A tryptophan on a β-strand was the most distinctive residue of this site on a PilZ domain-containing protein from Halalkalibacter. An arginine and a lysine followed it in the chain, and hydrophobic strand residues and polar loops lay nearby. The binder was a nanobody (VHH), numbered here sequentially rather than by an antibody scheme. All structures and binding outcomes were computed, and none was measured.

Target: MLKRYNRNESFRYEFGQPIKCDIYYEQITDGDRKIKSNAQTGAVINMSPKGLQIHLSTDFLEQNRVKEIECQVKLSSEDILTLNGQIVWRKAYLNGYLYGVFLGDENMEQVIIQELKKYSKSLLNQ

Starting nanobody: EVQLVESGGGVVQPGGSLRLSCVASRILVSENPMAWYRQTPGNQRDWLATIVDDGELFYADSVKGRFTVSRDNAKNTVYLQMNSLRPEDTALYYCRDFDYDYWGQGTLVTVSS

Structure prediction before any mutation:
């Protein structure tokens, strides 16, 4: 059953300063076992309920032919937001690469909206 | 407000071809990463192809070699050329503007034997 809903929401938050994040991906070891990579430090440039734009200063994701990532980011001082997504584009950017990441889990959309609202509100207290 | 309107869907036999169109308004397809997705009942949307503003193309493994994304900047339109269609390509196809995170209503492709 196709889940239909109106997706004309244009809520994409551009961060004034990029937000540090940890990037993980799944690796296949000898014997076809799956393990989680070590964290790779990156930066979130913008975020919406359906997508991320991230920057990495290396080509590590390309070297390892990574298609899907887990991104862990703190927007507020307390909560780690864990987002799973698929790399759908990249382009060279001065000191590395920008990646477009599709967030396909519709259940996370309201969580993302809620976290971005909390973050935006926290900036008013600076 | 950004609008994306997909068209070109229909019924086609296996092995056939279709070309989908996505006409954009209020954004320029030449300045934004534009992508195609599809969705079958009960499943999340699957990414298929992206054309970035510099013209670089990206494809999911499932469609590489069969599908081609392109654009016509004068018509502000993105295309998906689908060749060698298979029954598993039956789906609702969506165009997406990554930067504004907007989606169209979709166009239905049915591949039936």
């Amino acid at each position: 059953m196709l889940k239909r809903y109106n997706r004309n929401e244009s809520f994409r938050y551009e961060f004034g300063q990029p937000i540090k994040c940890d990037i993980y991906y799944e690796q296949i070891t000898d014997g076809d076992r799956k393990i989680k990579s070590n964290a790779q430090t990156g930066a979130v440039i913008n975020m919406s309920p359906k997508g991320l734009q991230i920057h990495l200063s290396t080509d590590f994701l390309e070297q390892n032919r990574v298609k899907e990532i887990e991104c862990q980011v703190k927007l507020s001082s307390e909560d780690i937001l864990t987002l799973n997504g698929q790399i759908v584009w990249r382009k060279a950017y001065l000191n590395g690469y920008l990646y477009g990441v599709f967030l396909g889990d519709e259940n996370m959309e309201q969580v993302i909206i809620q976290e971005l609202k909390k973050y935006s509100k926290s900036l008013l207290n600076q | 407000e950004v609008q994306l309107v997909e068209s070109g869907g229909g019924v086609v036999q296996p092995g056939g071809s279709l070309r989908l169109s996505c006409v954009a308004s209020r954004i320029l397809v030449s300045e934004n990463p534009m992508a195609w997705y599809r969705q079958t009942p009960g499943n999340q949307r699957d990414w298929l192809a992206t054309i970035v503003d510099d013209g670089e193309l990206f494809y999911a493994d499932s469609v590489k070699g069969r599908f081609t994304v392109s654009r016509d900047n004068a018509k502000n339109t993105v295309y998906l050329q689908m060749n060698s269609l298979r029954p598993e390509d039956t789906a609702l196809y969506y165009c997406r503007d990554f930067d504004y995170d907007y989606w169209g209503q979709g166009t239905l492709v049915t591949v039936s034997s």

In the starting model, the nanobody's P33, T50, V52, F58 and F98 surrounded target W89, while its D53 and E56 paired with target K91 and R90. Framework residues covered target Q86, V88 and F102, and CDR3 ran alongside target R12 and S48. Each mutant was made from the best design up to that point, called the parent. Mutations always refer to the nanobody.

As a result of T50Y in CDR2, predicted affinity fell sharply. The threonine had hydrogen-bonded to the backbone of target V88 and rested against W89. The mutant gave no reliable pose, but a tyrosine ring was plausibly too large for a position so near the target's backbone.

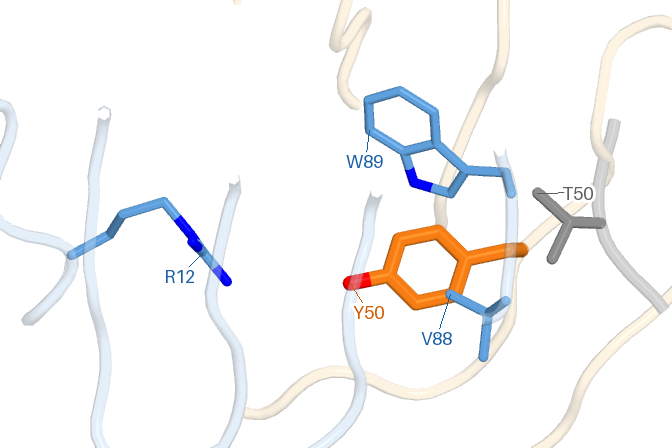
T50Y with target R12, V88 and W89, showing the old side chain in gray, the new one in orange and target residues in blue. Dashes in these pictures mark polar contacts in a single prediction; some don't hold up in repeat predictions, and the text doesn't count them.

Carrying D101W in CDR3, the binder was predicted to bind less well than the parent. Tryptophan kept the aspartate's hydrogen bond to target S48 and added packing on K50 and G51. However, the nanobody's R96 and F98 lost their backbone hydrogen bonds with target K50 and R12, suggesting that the bulky ring unsettled the loop.

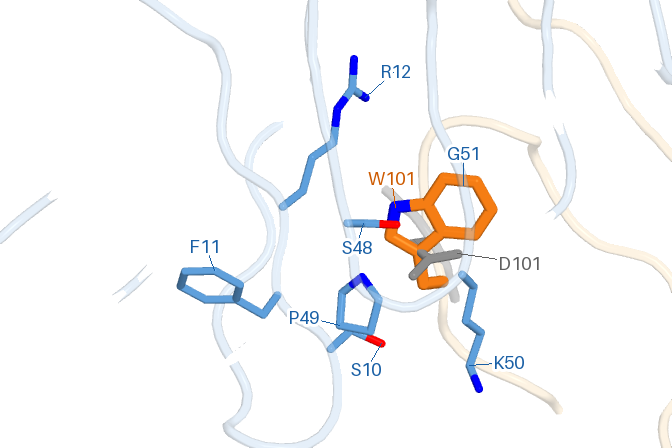
D101W with target S48, K50, G51 and surrounding residues.

The target was predicted to associate far less readily with the D53F+Y100H mutant than with the parent. In CDR2, phenylalanine still touched target K91 but could not form the aspartate's salt bridge. In CDR3, histidine lost the tyrosine's faint contact with target S10, and R96 lost its bond to target K50. The missing charge pair was a likely cost, though neither mutation was tested alone.

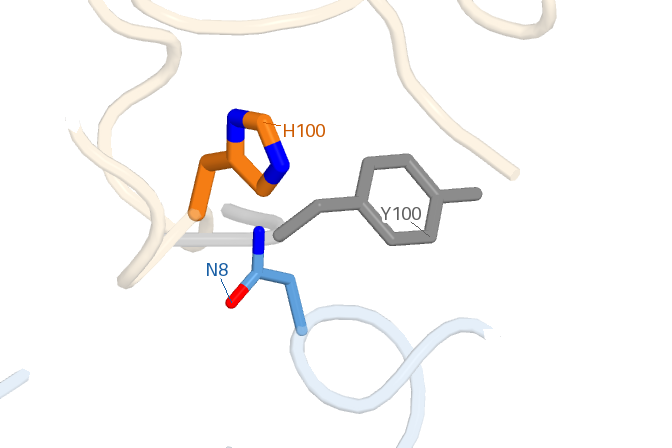
Y100H near target N8, with the old binder superimposed on the new pose.

With R96Y+D101Y, both in CDR3, computed affinity dropped steeply. Y96 removed a positive charge close to target R12 but gave up the hydrogen bond to K50. Y101 spread over target R12, N46, S48 and G51, bonding to N46 instead of S48. Meanwhile the nanobody's F98 lost its hold on target R12 and L52, so the two rings together may have displaced it.

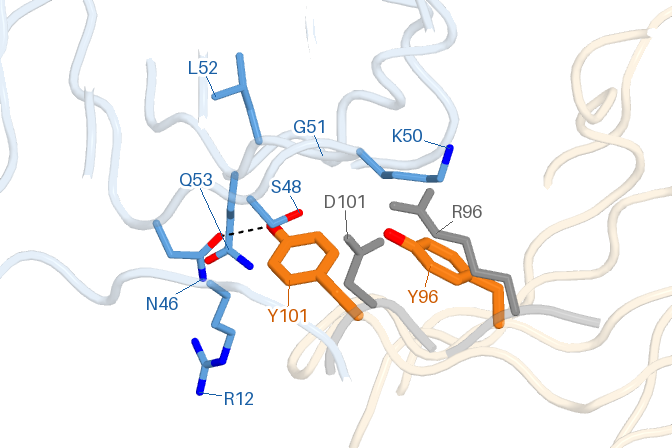
R96Y+D101Y with target R12, N46, S48, K50 and their neighbors.

The binder carrying Y102S was essentially unchanged in predicted binding, and the parent was kept. This CDR3 tyrosine had only grazed target R7, and serine made no lasting contact, so the ring seemed to contribute little.

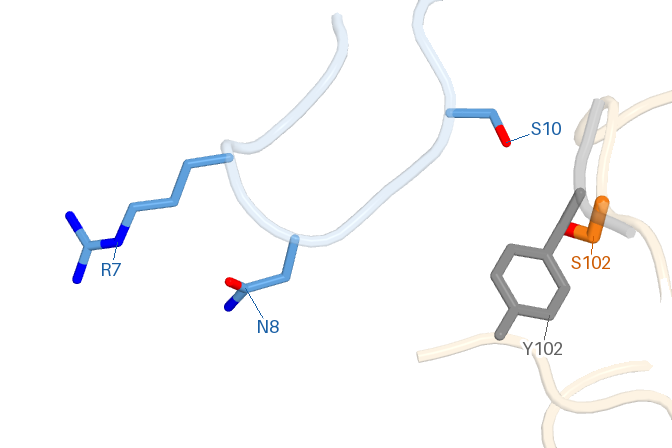
Y102S with target R7, N8 and S10.

The D99S mutant was expected to associate about as readily as the parent and was not kept. The CDR3 aspartate had made a backbone hydrogen bond with target R12, whereas serine merely brushed R12 and E14. Neither that bond nor the negative charge appeared essential.

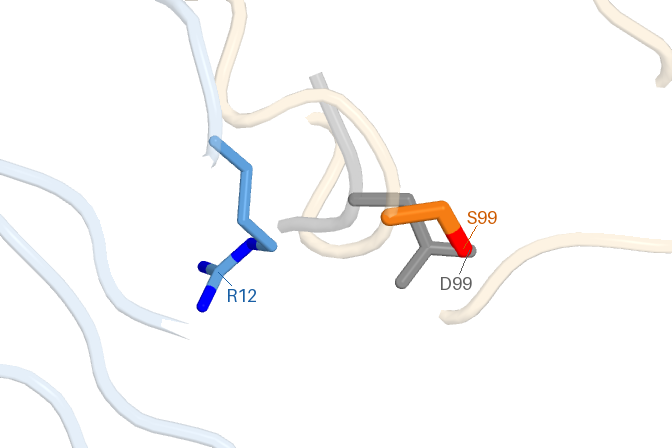
D99S beside target R12.

F58L in CDR2 lowered predicted affinity. Phenylalanine had lain against both target W89 and R90, as suits a flat ring that can stack with aromatic and guanidinium groups. Leucine reached only W89, and the nanobody's T50 also lost its packing there.

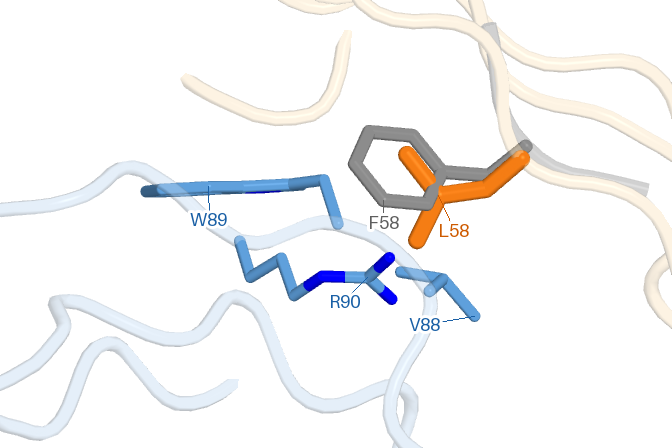
F58L with target V88, W89 and R90.

Carrying Y100L, the binder improved in predicted binding and became the new parent. Where tyrosine had hardly touched target S10, the leucine residue formed a backbone hydrogen bond with it. Such a bond needs no particular side chain, so leucine probably helped indirectly, by letting CDR3 settle differently.

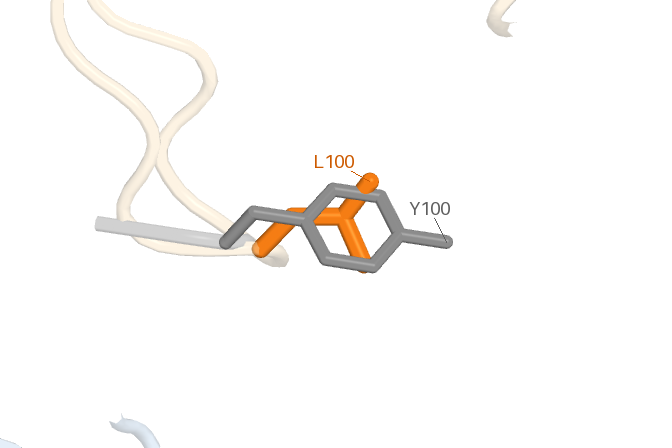
Y100L, with no target residue close enough to be drawn.

The target was predicted to associate much less readily with the D99W mutant than with this parent. Tryptophan retained the backbone bond to target R12 and added packing on R12, Q53 and W89. Elsewhere, the nanobody's R96 lost its bond to target K50, and V52 left target K91. Since serine had been tolerated here, bulk was a likelier problem than the loss of charge.

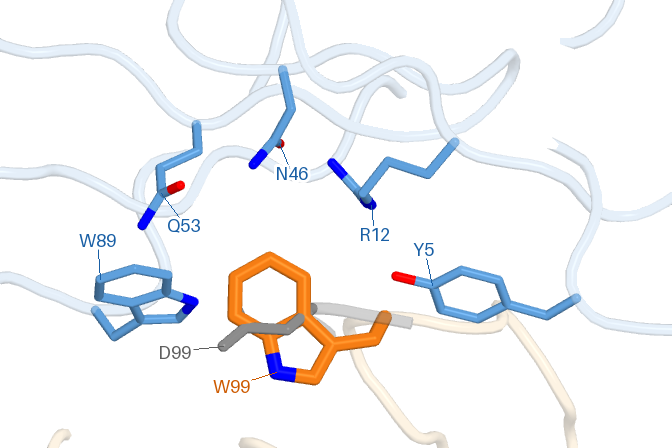
D99W with target Y5, R12, N46, Q53 and W89.

As a result of P33M+F58M, modelled affinity decreased greatly. The CDR1 proline and CDR2 phenylalanine had both pressed on target W89, the latter also on R90. Exchanging two rigid rings for flexible chains may have loosened that enclosure, but there was no dependable pose to inspect, and the effects could not be separated.

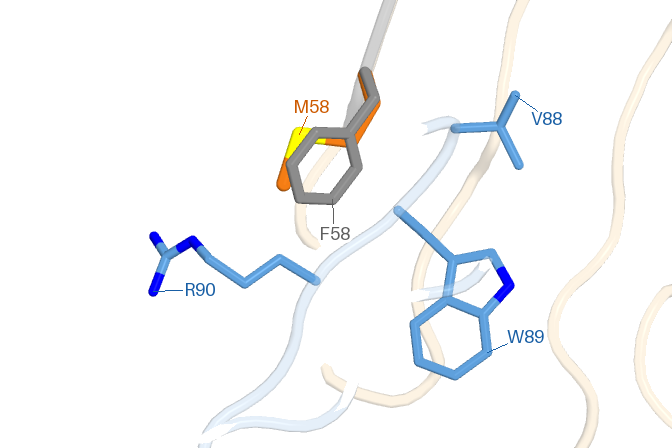
F58M with target V88, W89 and R90, the mutant superimposed on the earlier design's pose.

With D53E+F98W, the binder was predicted to bind better than the parent, and both mutations were carried forward. Glutamate preserved the salt bridge to target K91. In CDR3, tryptophan kept the phenylalanine's backbone bond to target R12 and its packing on L52, W89, G100 and V101, while trading V88 for R12 and G51. Glycines leave room for a broad ring, which may have suited tryptophan, although the gain belonged to the pair.

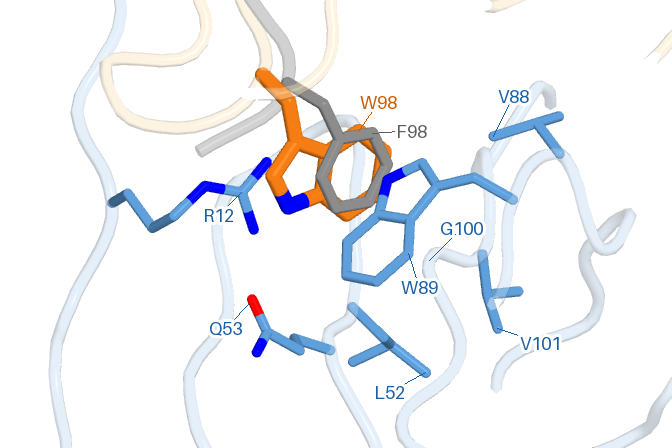
F98W with target R12, L52, W89, G100, V101 and nearby residues.

The F58D mutant was expected to associate far less readily than the parent. Aspartate abandoned the ring's packing on target W89 and R90, only skimmed V88, and formed no salt bridge with R90. As with leucine, the result suggested that this spot needed a broad packing surface.

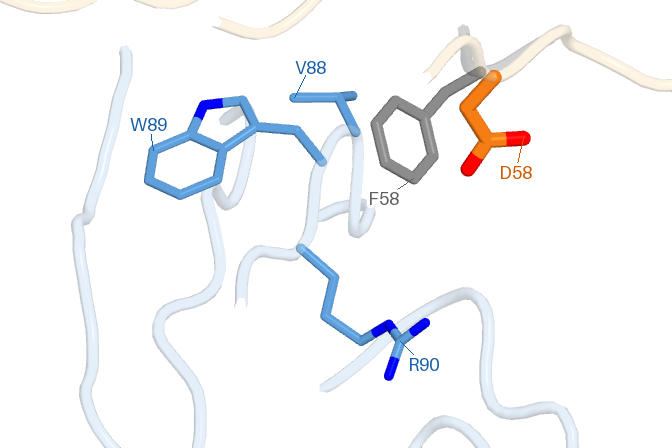
F58D with target V88, W89 and R90.

After R96N, predicted affinity held roughly level, and the parent stayed. Asparagine removed the like charge near target R12, but also the bond to K50, and made no stable contact itself. The nanobody's D99 and D101 lost their bonds to target R12 and S48, which may have offset any electrostatic relief.

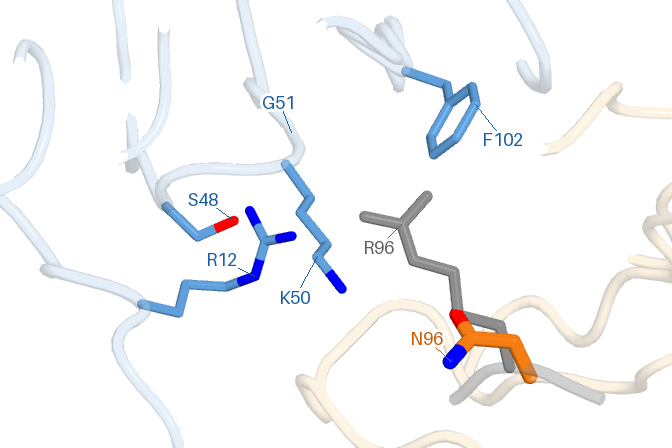
R96N with target R12, S48, K50, G51 and F102.

Carrying W98M, the binder was severely impaired in predicted binding. No trustworthy pose emerged. A slender methionine presumably could not fill the space that tryptophan had occupied among target G51, L52, W89, G100 and V101.

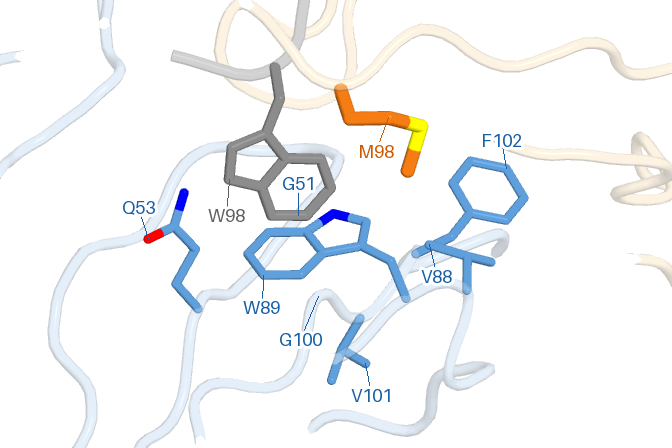
W98M with target G51, W89, G100, V101 and adjacent residues.

The target was computed to associate much less readily with the D101M mutant than with the parent. Methionine left target S48 for S10, P49 and K50. Salt bridges appeared elsewhere, but the nanobody's W98 and R96 lost their backbone bonds with target R12 and K50. This echoed D101W and suggested that aspartate helped hold CDR3 in position.

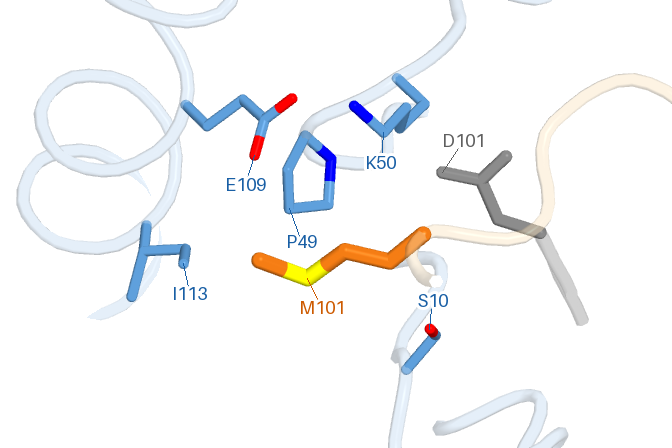
D101M with target S10, P49, K50, E109 and I113, the old binder superimposed on the new pose.

As a result of R96H, predicted affinity rose, and this mutant became the parent. Like asparagine, the largely neutral histidine shed both the repulsion from target R12 and the bond to K50, without a steady contact of its own. This time the nanobody's D101 stayed on target S48, and W98 gained packing and a hydrogen bond with target Q53. Charge removal alone had not sufficed before, so histidine may also have supported the loop's shape.

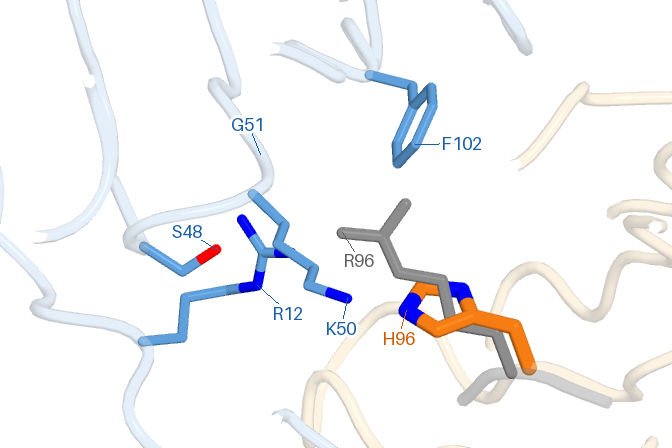
R96H with target R12, S48, K50, G51 and F102.

The binder carrying Y102R matched the parent in predicted binding and was not adopted. Tyrosine, by now resting on target N8, gave way to an arginine that hydrogen-bonded to the backbone of E9. As with serine, the position appeared permissive.

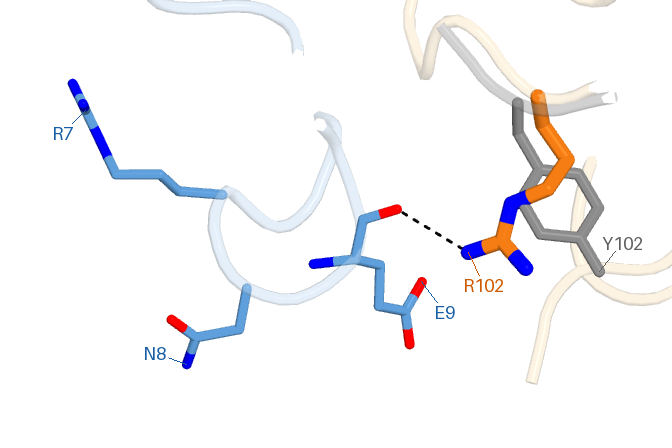
Y102R with target R7, N8 and E9.

The D99N+D101E mutant was expected to associate about as readily as the parent, which was retained. Residue 99 touched target R12 only lightly before and after. Glutamate kept the S48 hydrogen bond and added a salt bridge to target R12 and packing on S10 and F11. The contacts did not explain why these additions brought no gain.

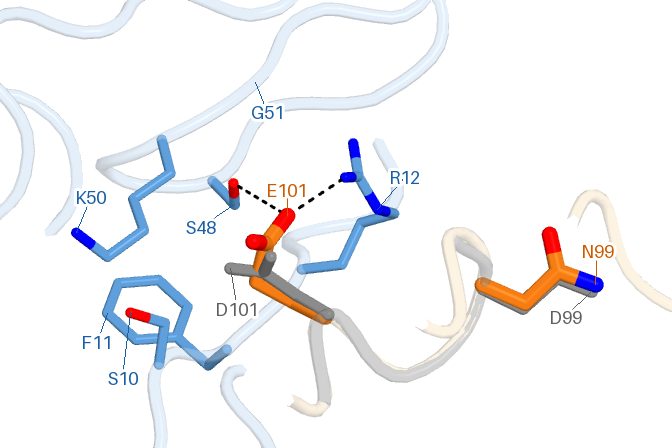
D99N+D101E with target S10, F11, R12, S48, K50 and G51.

With W98P, predicted affinity fell drastically, and no convincing pose was found. Proline lacks both the broad ring that had covered the target's strands and the indole NH able to bond to Q53. It also constrains the backbone, which here had bonded to target R12.

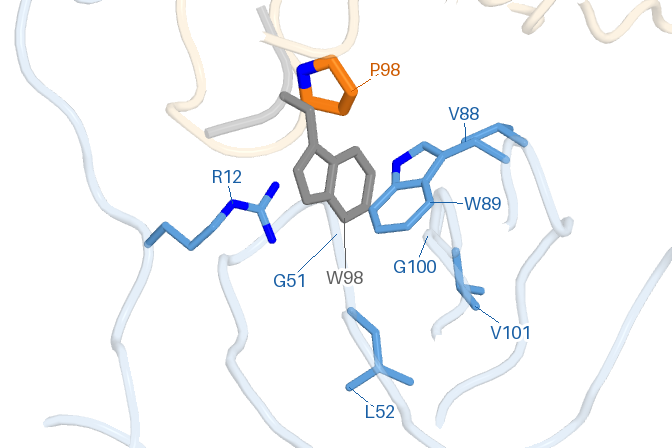
W98P with target R12, G51, L52, V88, W89, G100 and V101, the mutant superimposed on the earlier design's pose.

The best design overall carried D53E+R96H+F98W+Y100L. It had a confidently modelled interface and was predicted to bind far better than the starting nanobody.

Final nanobody: EVQLVESGGGVVQPGGSLRLSCVASRILVSENPMAWYRQTPGNQRDWLATIVEDGELFYADSVKGRFTVSRDNAKNTVYLQMNSLRPEDTALYYCHDWDLDYWGQGTLVTVSS

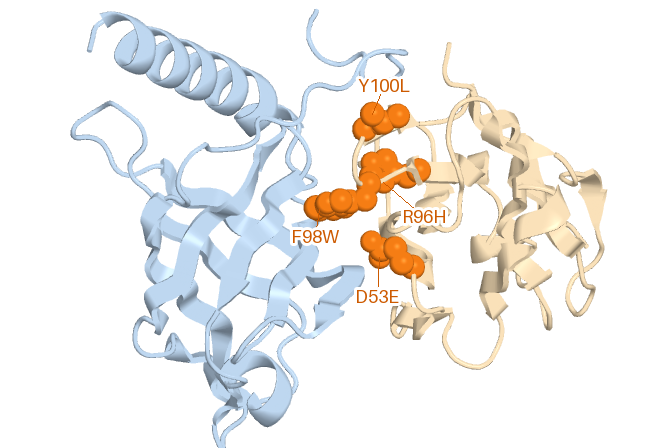
The final complex, with the target in pale blue, the binder in pale orange and the side chains that differ from the start as orange spheres.

Taken together, the predictions favored a binder that enclosed target W89, with a large aromatic at nanobody position 98 over target G51, L52, G100 and V101, phenylalanine at 58 across W89 and R90, and a compact threonine at 50 bonding to the V88 backbone. The best design also kept acidic residues at 53 and 56 opposite target K91 and R90, and framework aromatics on V88 and F102. Along CDR3, the predictions favored histidine at 96, leucine at 100 and an acid at 101 bonding to target S48, while 99 accepted small polar residues and 102 tolerated varied ones. They disfavored giving up the rings at 58 and 98, adding bulk at 50 or 99, and placing large hydrophobic residues at 101, where new contacts came at the expense of the bond between nanobody residue 98 and target R12.